# Shaping a nanobody against a DUF2489 protein

The target, a DUF2489 domain-containing protein from Enterobacteriaceae: MDANYIAYEALVVSREAADWAVWSALGTWFSGIITLVTAFVAFRALQTWKQQERHNEKKALKAALINYRNLLVMMPETLEPSEPDCRQPALLLQDSMNQIYLHVTLMEVTFDTSEIGRQFHALYNRHAEYMQGQAHREQIAELLIPFISEPFISGAYKSKPE

The starting nanobody: EVQLVESGGGLVQAGESLRLSCAASGSISGIFGVGWYRQPPGKQREGVAAITNDGQTNYAESVKGRFAISKANAKNTVYLQMNSLRPEDTAVYYCKVIKGGEDYWGQGTQVTVSS

Backbone model:
Amino acid sequence: MDANYIAYEALVVSREAADWAVWSALGTWFSGIITLVTAFVAFRALQTWKQQERHNEKKALKAALINYRNLLVMMPETLEPSEPDCRQPALLLQDSMNQIYLHVTLMEVTFDTSEIGRQFHALYNRHAEYMQGQAHREQIAELLIPFISEPFISGAYKSKPE
Amino acid sequence: EVQLVESGGGLVQAGESLRLSCAASGSISGIFGVGWYRQPPGKQREGVAAITNDGQTNYAESVKGRFAISKANAKNTVYLQMNSLRPEDTAVYYCKVIKGGEDYWGQGTQVTVSS
């Protein structure tokens, strides 16, 4: 066997090993980049889910307030609790107020110190007076319209709602 | 005024169940609804479940399908049935009521879920 031929085959094998080392290093860098991209995408997805959940809560509250407004528009200016024709509309209005409560209470922990909580308390108190025949429908509407229009419900709210 | 006492907390293993009670006393007429809240270690208090006087309920997404809120009007007590408990459910659990536009809080009960 020719010694030059054996030396040539050793060089070819060494070069192939070096080529595989280069490809392995490139594969390692590519895998590292894919891992970082995947981690970044997962992190962004978590942030999006939290923002989406909060946004959905605001939408649900707004929908409940709008439903209440739609029922309130059809109510008499002053409610007569003993009048039979008022019984079913009053129950529907109360059910709608209950839905507002259920959404607000899951959104806001401390009603006394939050803007949503204070607006809900004012709205609820006037609603309760109206249901007893002690307030006019317009007095509820004065509180309801600003509440529906509140930026943290209808748009981009930036402050913490604590 | 209104006084609330939570009970039923304790240490349980993941996957087990626990039932919390919130008993109301004092001037309880006119209570509009009851809410359950929890404060995980080092975190802000968050809403868990709520029930109105007429029995309508709502739940936080993290507990839907696992927790059930109910009431026993004869006992002036609201229950929170917590099933399939997870370590992330570890918190101090509070009940809150609204009466006359004011918030009334219980003292809290500790729930600890070990893995």

The site was largely helical. The target's D95, N98 and Q99 formed a polar edge beside L102 and L106, while Y101, F111, F120, H121 and Y124 offered an aromatic patch. Residues are numbered sequentially along each chain, not by an antibody scheme.

None of these nanobodies was made or assayed, so all structures and binding effects are predictions. Every edit was to the binder, and each variant was built on and compared with the incumbent, the best design up to that point.

## CDR3 and the aromatic patch

I98F, in CDR3, was predicted to strengthen binding. The isoleucine had rested against target Y101 and F111, whereas phenylalanine met Y101, F120, H121 and Y124. Its broad ring probably covered more of the aromatic patch. This variant became the incumbent.

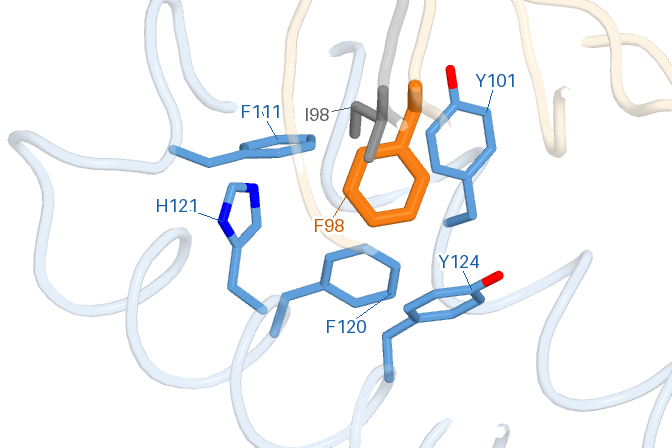
I98F with target Y101, F111, F120, H121 and Y124, showing the old side chain in gray, the new in orange and the target's residues in blue. These views use one predicted model apiece and draw its polar contacts as dashes; only those that persist from model to model count as bonds in the text.

## CDR2 and its CDR1 neighbour

With T57I, in CDR2, computed binding stayed about level. Both side chains only grazed target L102, so the added hydrophobic bulk apparently found little to bury. The edit was not kept.

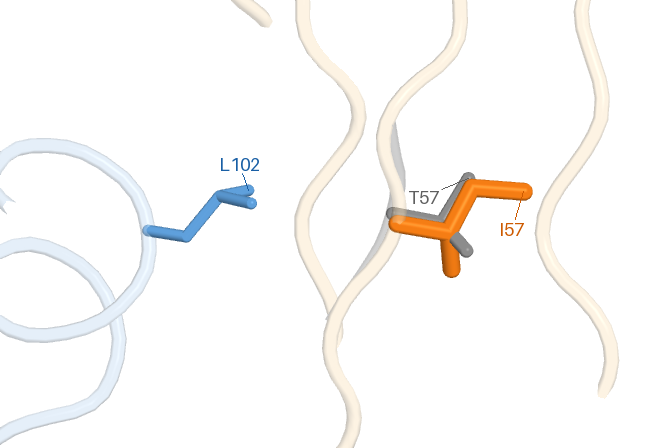
T57I beside target L102.

G33L+Y59M was predicted to bind far worse and was discarded. G33 in CDR1 had lightly touched target Y101, as Y59 in CDR2 had L106, but the variant could not be placed reliably on the target. Leucine may have crowded a spot suited to glycine, although the two edits could not be separated.

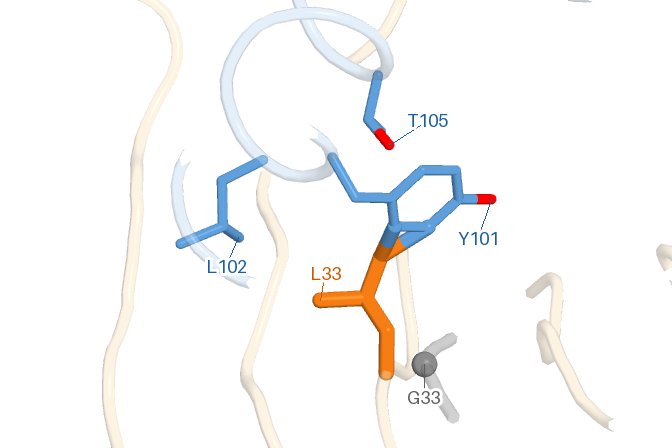
G33L with target Y101, L102 and T105.

The modelled interface deteriorated with I51H+Y59T, both in CDR2, and the pair was dropped. Position 51 still brushed target Y101 and L102, and position 59 still brushed L106. These contacts did not explain the loss.

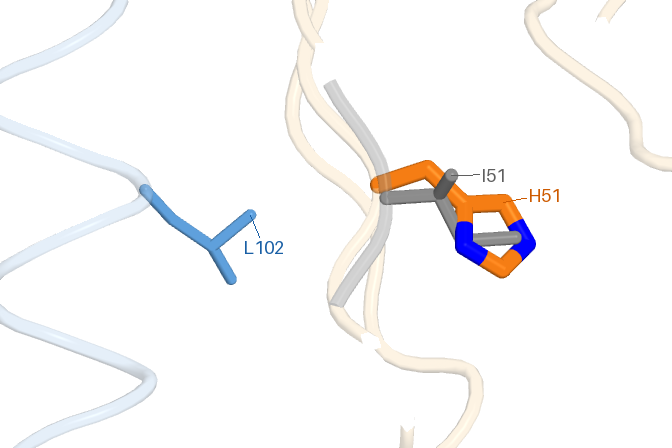
I51H beside target L102.

## Around target Y101

Computed binding fell sharply with F32K, in CDR1. The phenylalanine had nestled against target M97, N98, Y101 and Y124, and with lysine no dependable binding arrangement emerged. A flexible, charged chain was presumably a poor substitute for a ring on this largely nonpolar surface. F32 stayed.

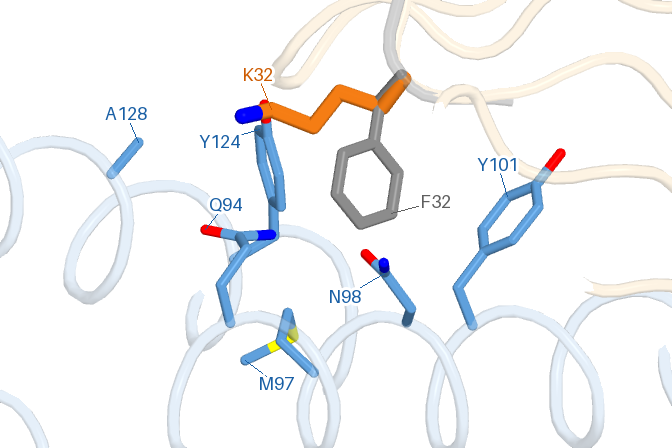
F32K laid onto the earlier design's pose, with target Q94, M97, N98, Y101, Y124 and A128.

F98L was predicted to weaken binding. Leucine kept the contacts with target Y101 and F120 but lost H121 and Y124. Since isoleucine had also done less well here, hydrophobicity alone seemed insufficient, and the ring's size and flat shape probably mattered. F98 was retained.

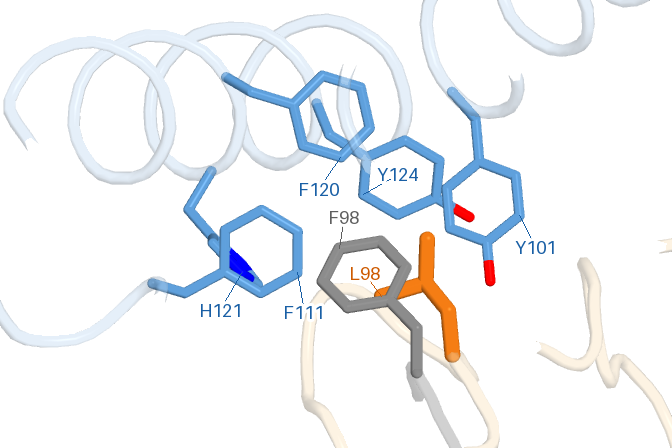
F98L with target Y101, F111, F120, H121 and Y124.

G33N was expected to hurt and was set aside. Asparagine lay against target Y101, which glycine had scarcely reached, but the binder's F32 lost its contacts with M97, N98 and Y101. The new side chain seemed to gain its place at the expense of a more valuable neighbour.

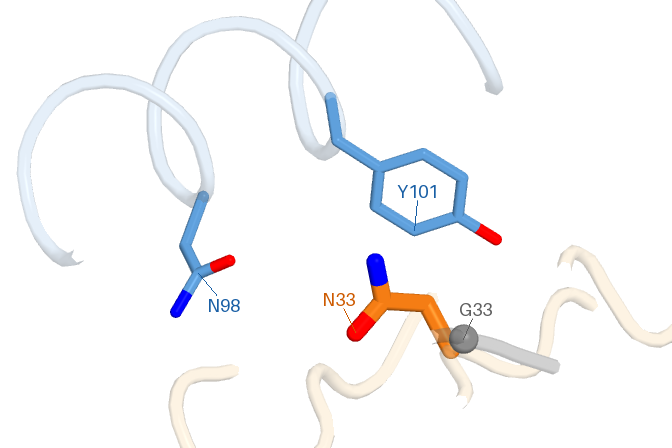
G33N with target N98 and Y101.

## The leucine patch and the base of CDR3

The modelled interface improved with N58L+K96H. In CDR2, L58 kept the asparagine's contacts with target L102 and L106 and added H103, plausibly a better match for this greasy surface. In CDR3, H96 settled against target F111, where lysine had made only glancing contact with T105 and F111.

Elsewhere, the binder's G33 gained a backbone hydrogen bond to target Y101, and its D103 came against target D112, while its G101 lost a backbone hydrogen bond to target H121. Neither edit could be credited alone, and both joined I98F in the new incumbent.

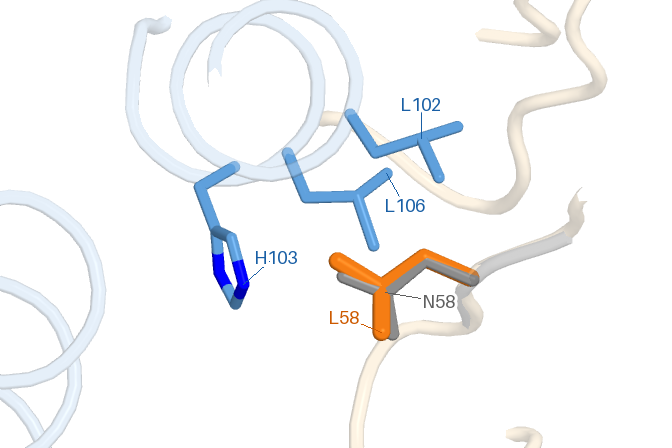
N58L with target L102, H103 and L106.

L58Y was predicted to weaken binding greatly. Leucine had fitted against target L102, H103 and L106, but the tyrosine variant had no trustworthy placement. The longer, rigid side chain may have been too large for this part of the helix, so L58 remained.

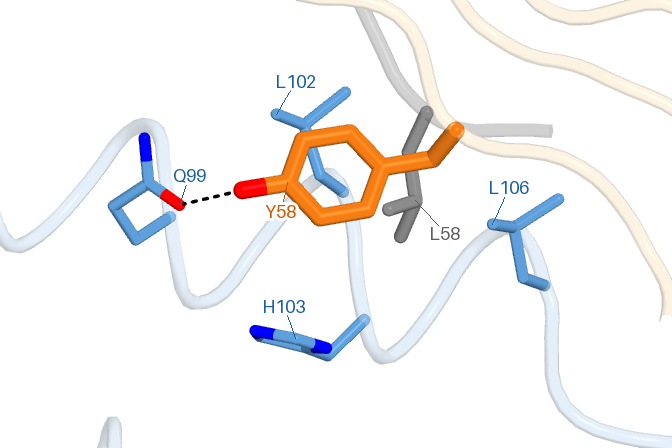
L58Y with target Q99, L102, H103 and L106.

## The CDR1 backbone and the central helix

For F32Q+V34L, both in CDR1, computed binding went down steeply. Q32 touched and hydrogen-bonded to target Y124 but gave up the ring's contacts with M97, N98 and Y101. The backbone hydrogen bonds from binder positions 33 and 34 to Y101 also vanished, leaving L34 only skimming it. One new polar contact apparently could not repay these losses, and the pair was rejected.

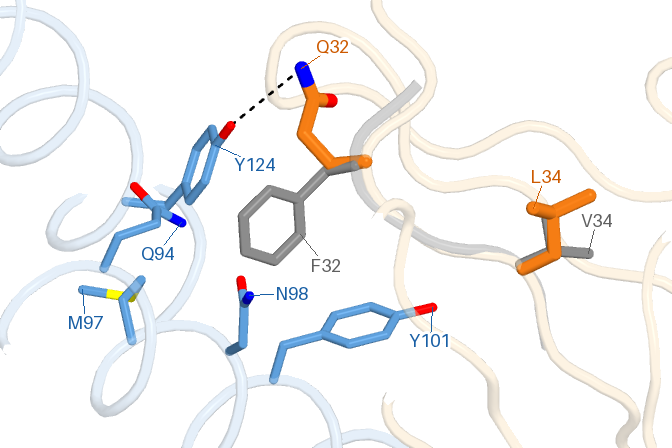
F32Q+V34L with target Q94, M97, N98, Y101 and Y124.

D54L, in CDR2, left predicted binding essentially unchanged. The aspartate had hydrogen-bonded to target N98 while sitting near the like charge of target D95. Leucine removed both the charge and the bond, and hardly touched N98. The binder's N53 bonded to N98 instead, its Q56 switched its hydrogen bond from target Q99 to D95, and its Y37 gained contact with target F111. Gains and losses may have cancelled, and the incumbent stood.

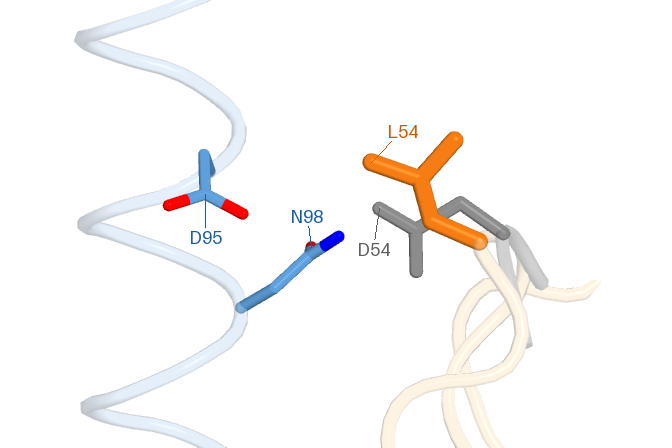
D54L with target D95 and N98.

I51W+F98S was predicted to bind much worse and was abandoned. In the incumbent, F98 lay against target Y101, F111, F120, H121 and Y124. The variant shifted on the target, leaving S98 just grazing target E138, while W51 lacked any steady contact in place of isoleucine's faint ones with Y101 and L102. The binder's F32 also lost target M97 and N98. Removing the ring at 98 was a plausible cause, but the bulky tryptophan could have contributed.

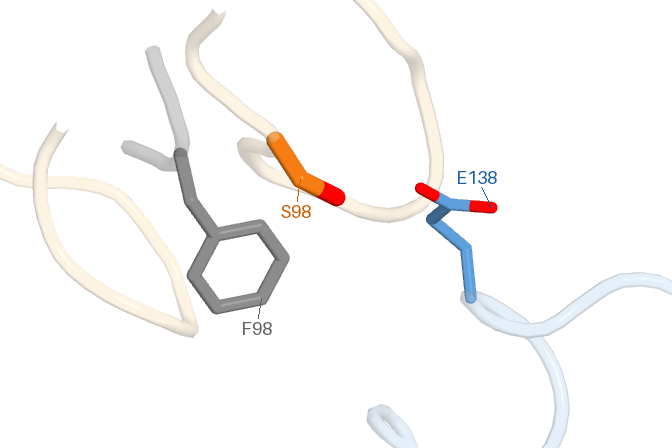
F98S beside target E138, with the old binder laid onto the new pose.

V34L alone was expected to hurt, and valine was kept. The backbone hydrogen bond to target Y101 survived, so the contacts gave no explanation. The loss was smaller than with F32Q+V34L, suggesting that F32Q had added harm of its own.

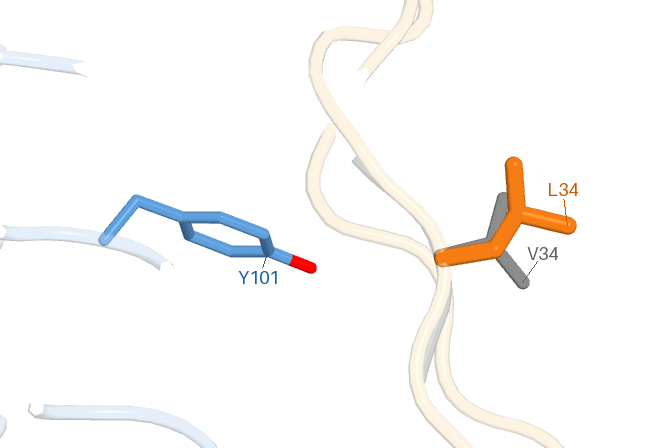
V34L beside target Y101.

## The CDR2 rim

T57V made no appreciable difference to computed binding and was not adopted. Valine, like threonine and isoleucine, only skimmed target L102. A peripheral contact between the binder's E61 and target E53 reappeared, with no evident benefit.

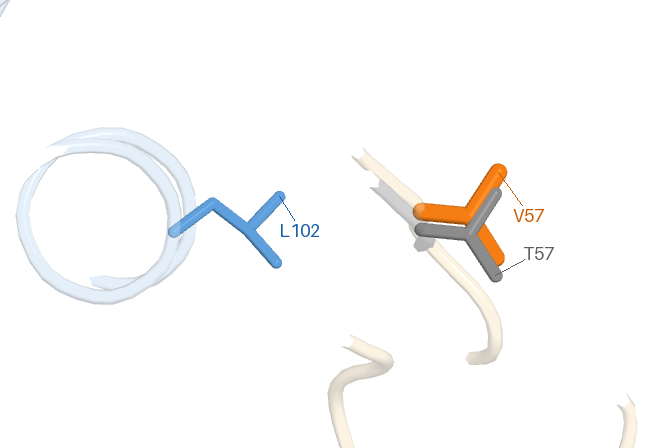
T57V beside target L102.

Computed binding went up with D54N. Asparagine preserved the hydrogen bond to target N98 and replaced the like-charge encounter with D95 by another hydrogen bond. Leucine had also removed the charge, without a gain, so the advantage probably came from being neutral while still able to hydrogen-bond. This variant became the incumbent.

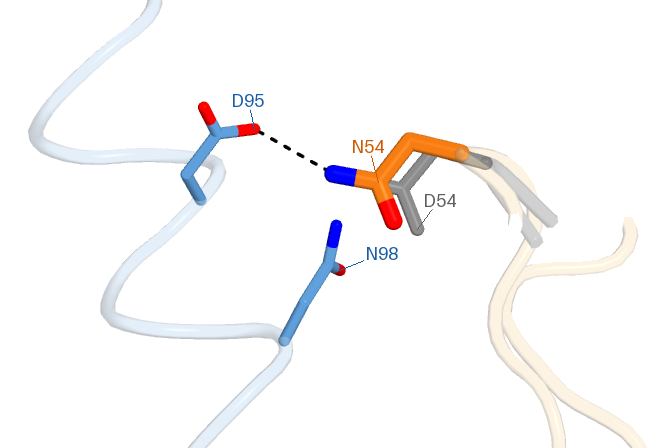
D54N with target D95 and N98.

## What this target wants from a binder

The best design carried D54N+N58L+K96H+I98F. It was predicted to bind far better than the starting nanobody, although confidence in its modelled interface was only moderate.

Its sequence: EVQLVESGGGLVQAGESLRLSCAASGSISGIFGVGWYRQPPGKQREGVAAITNNGQTLYAESVKGRFAISKANAKNTVYLQMNSLRPEDTAVYYCHVFKGGEDYWGQGTQVTVSS

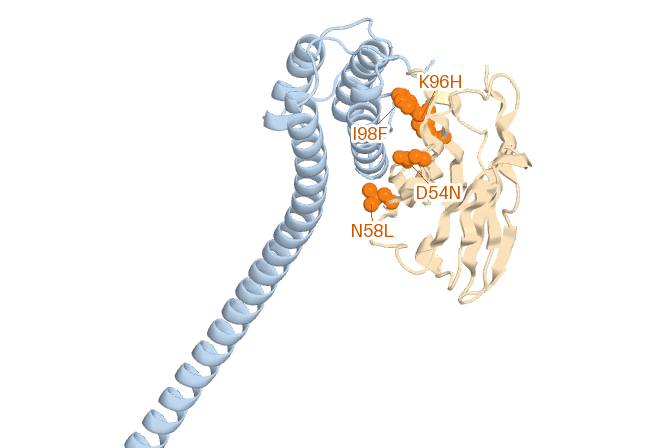
The final complex, with the target in pale blue, the binder in pale orange and the side chains that differ from the start as orange spheres.

The predictions favored two phenylalanines on the binder: F32 against target M97, N98, Y101 and Y124, and F98 across the aromatic patch. They also favored keeping G33 and V34, whose backbones hydrogen-bonded to target Y101. In CDR2, the preferred residues were a neutral amide at 54, bridging target D95 and N98, and a medium-sized hydrophobic side chain at 58, against target L102, H103 and L106. The benefit of L58 was seen only together with H96, which lay against target F111.

The binder's Y37, A50, T52, Q56, D103 and W105 also contacted the target but were never varied, and position 57 was indifferent to the edits tried. The predictions argued against charged or polar replacements for F32, smaller side chains at 98, extra bulk at 33 and 34, tyrosine at 58, and a negative charge at 54 facing target D95.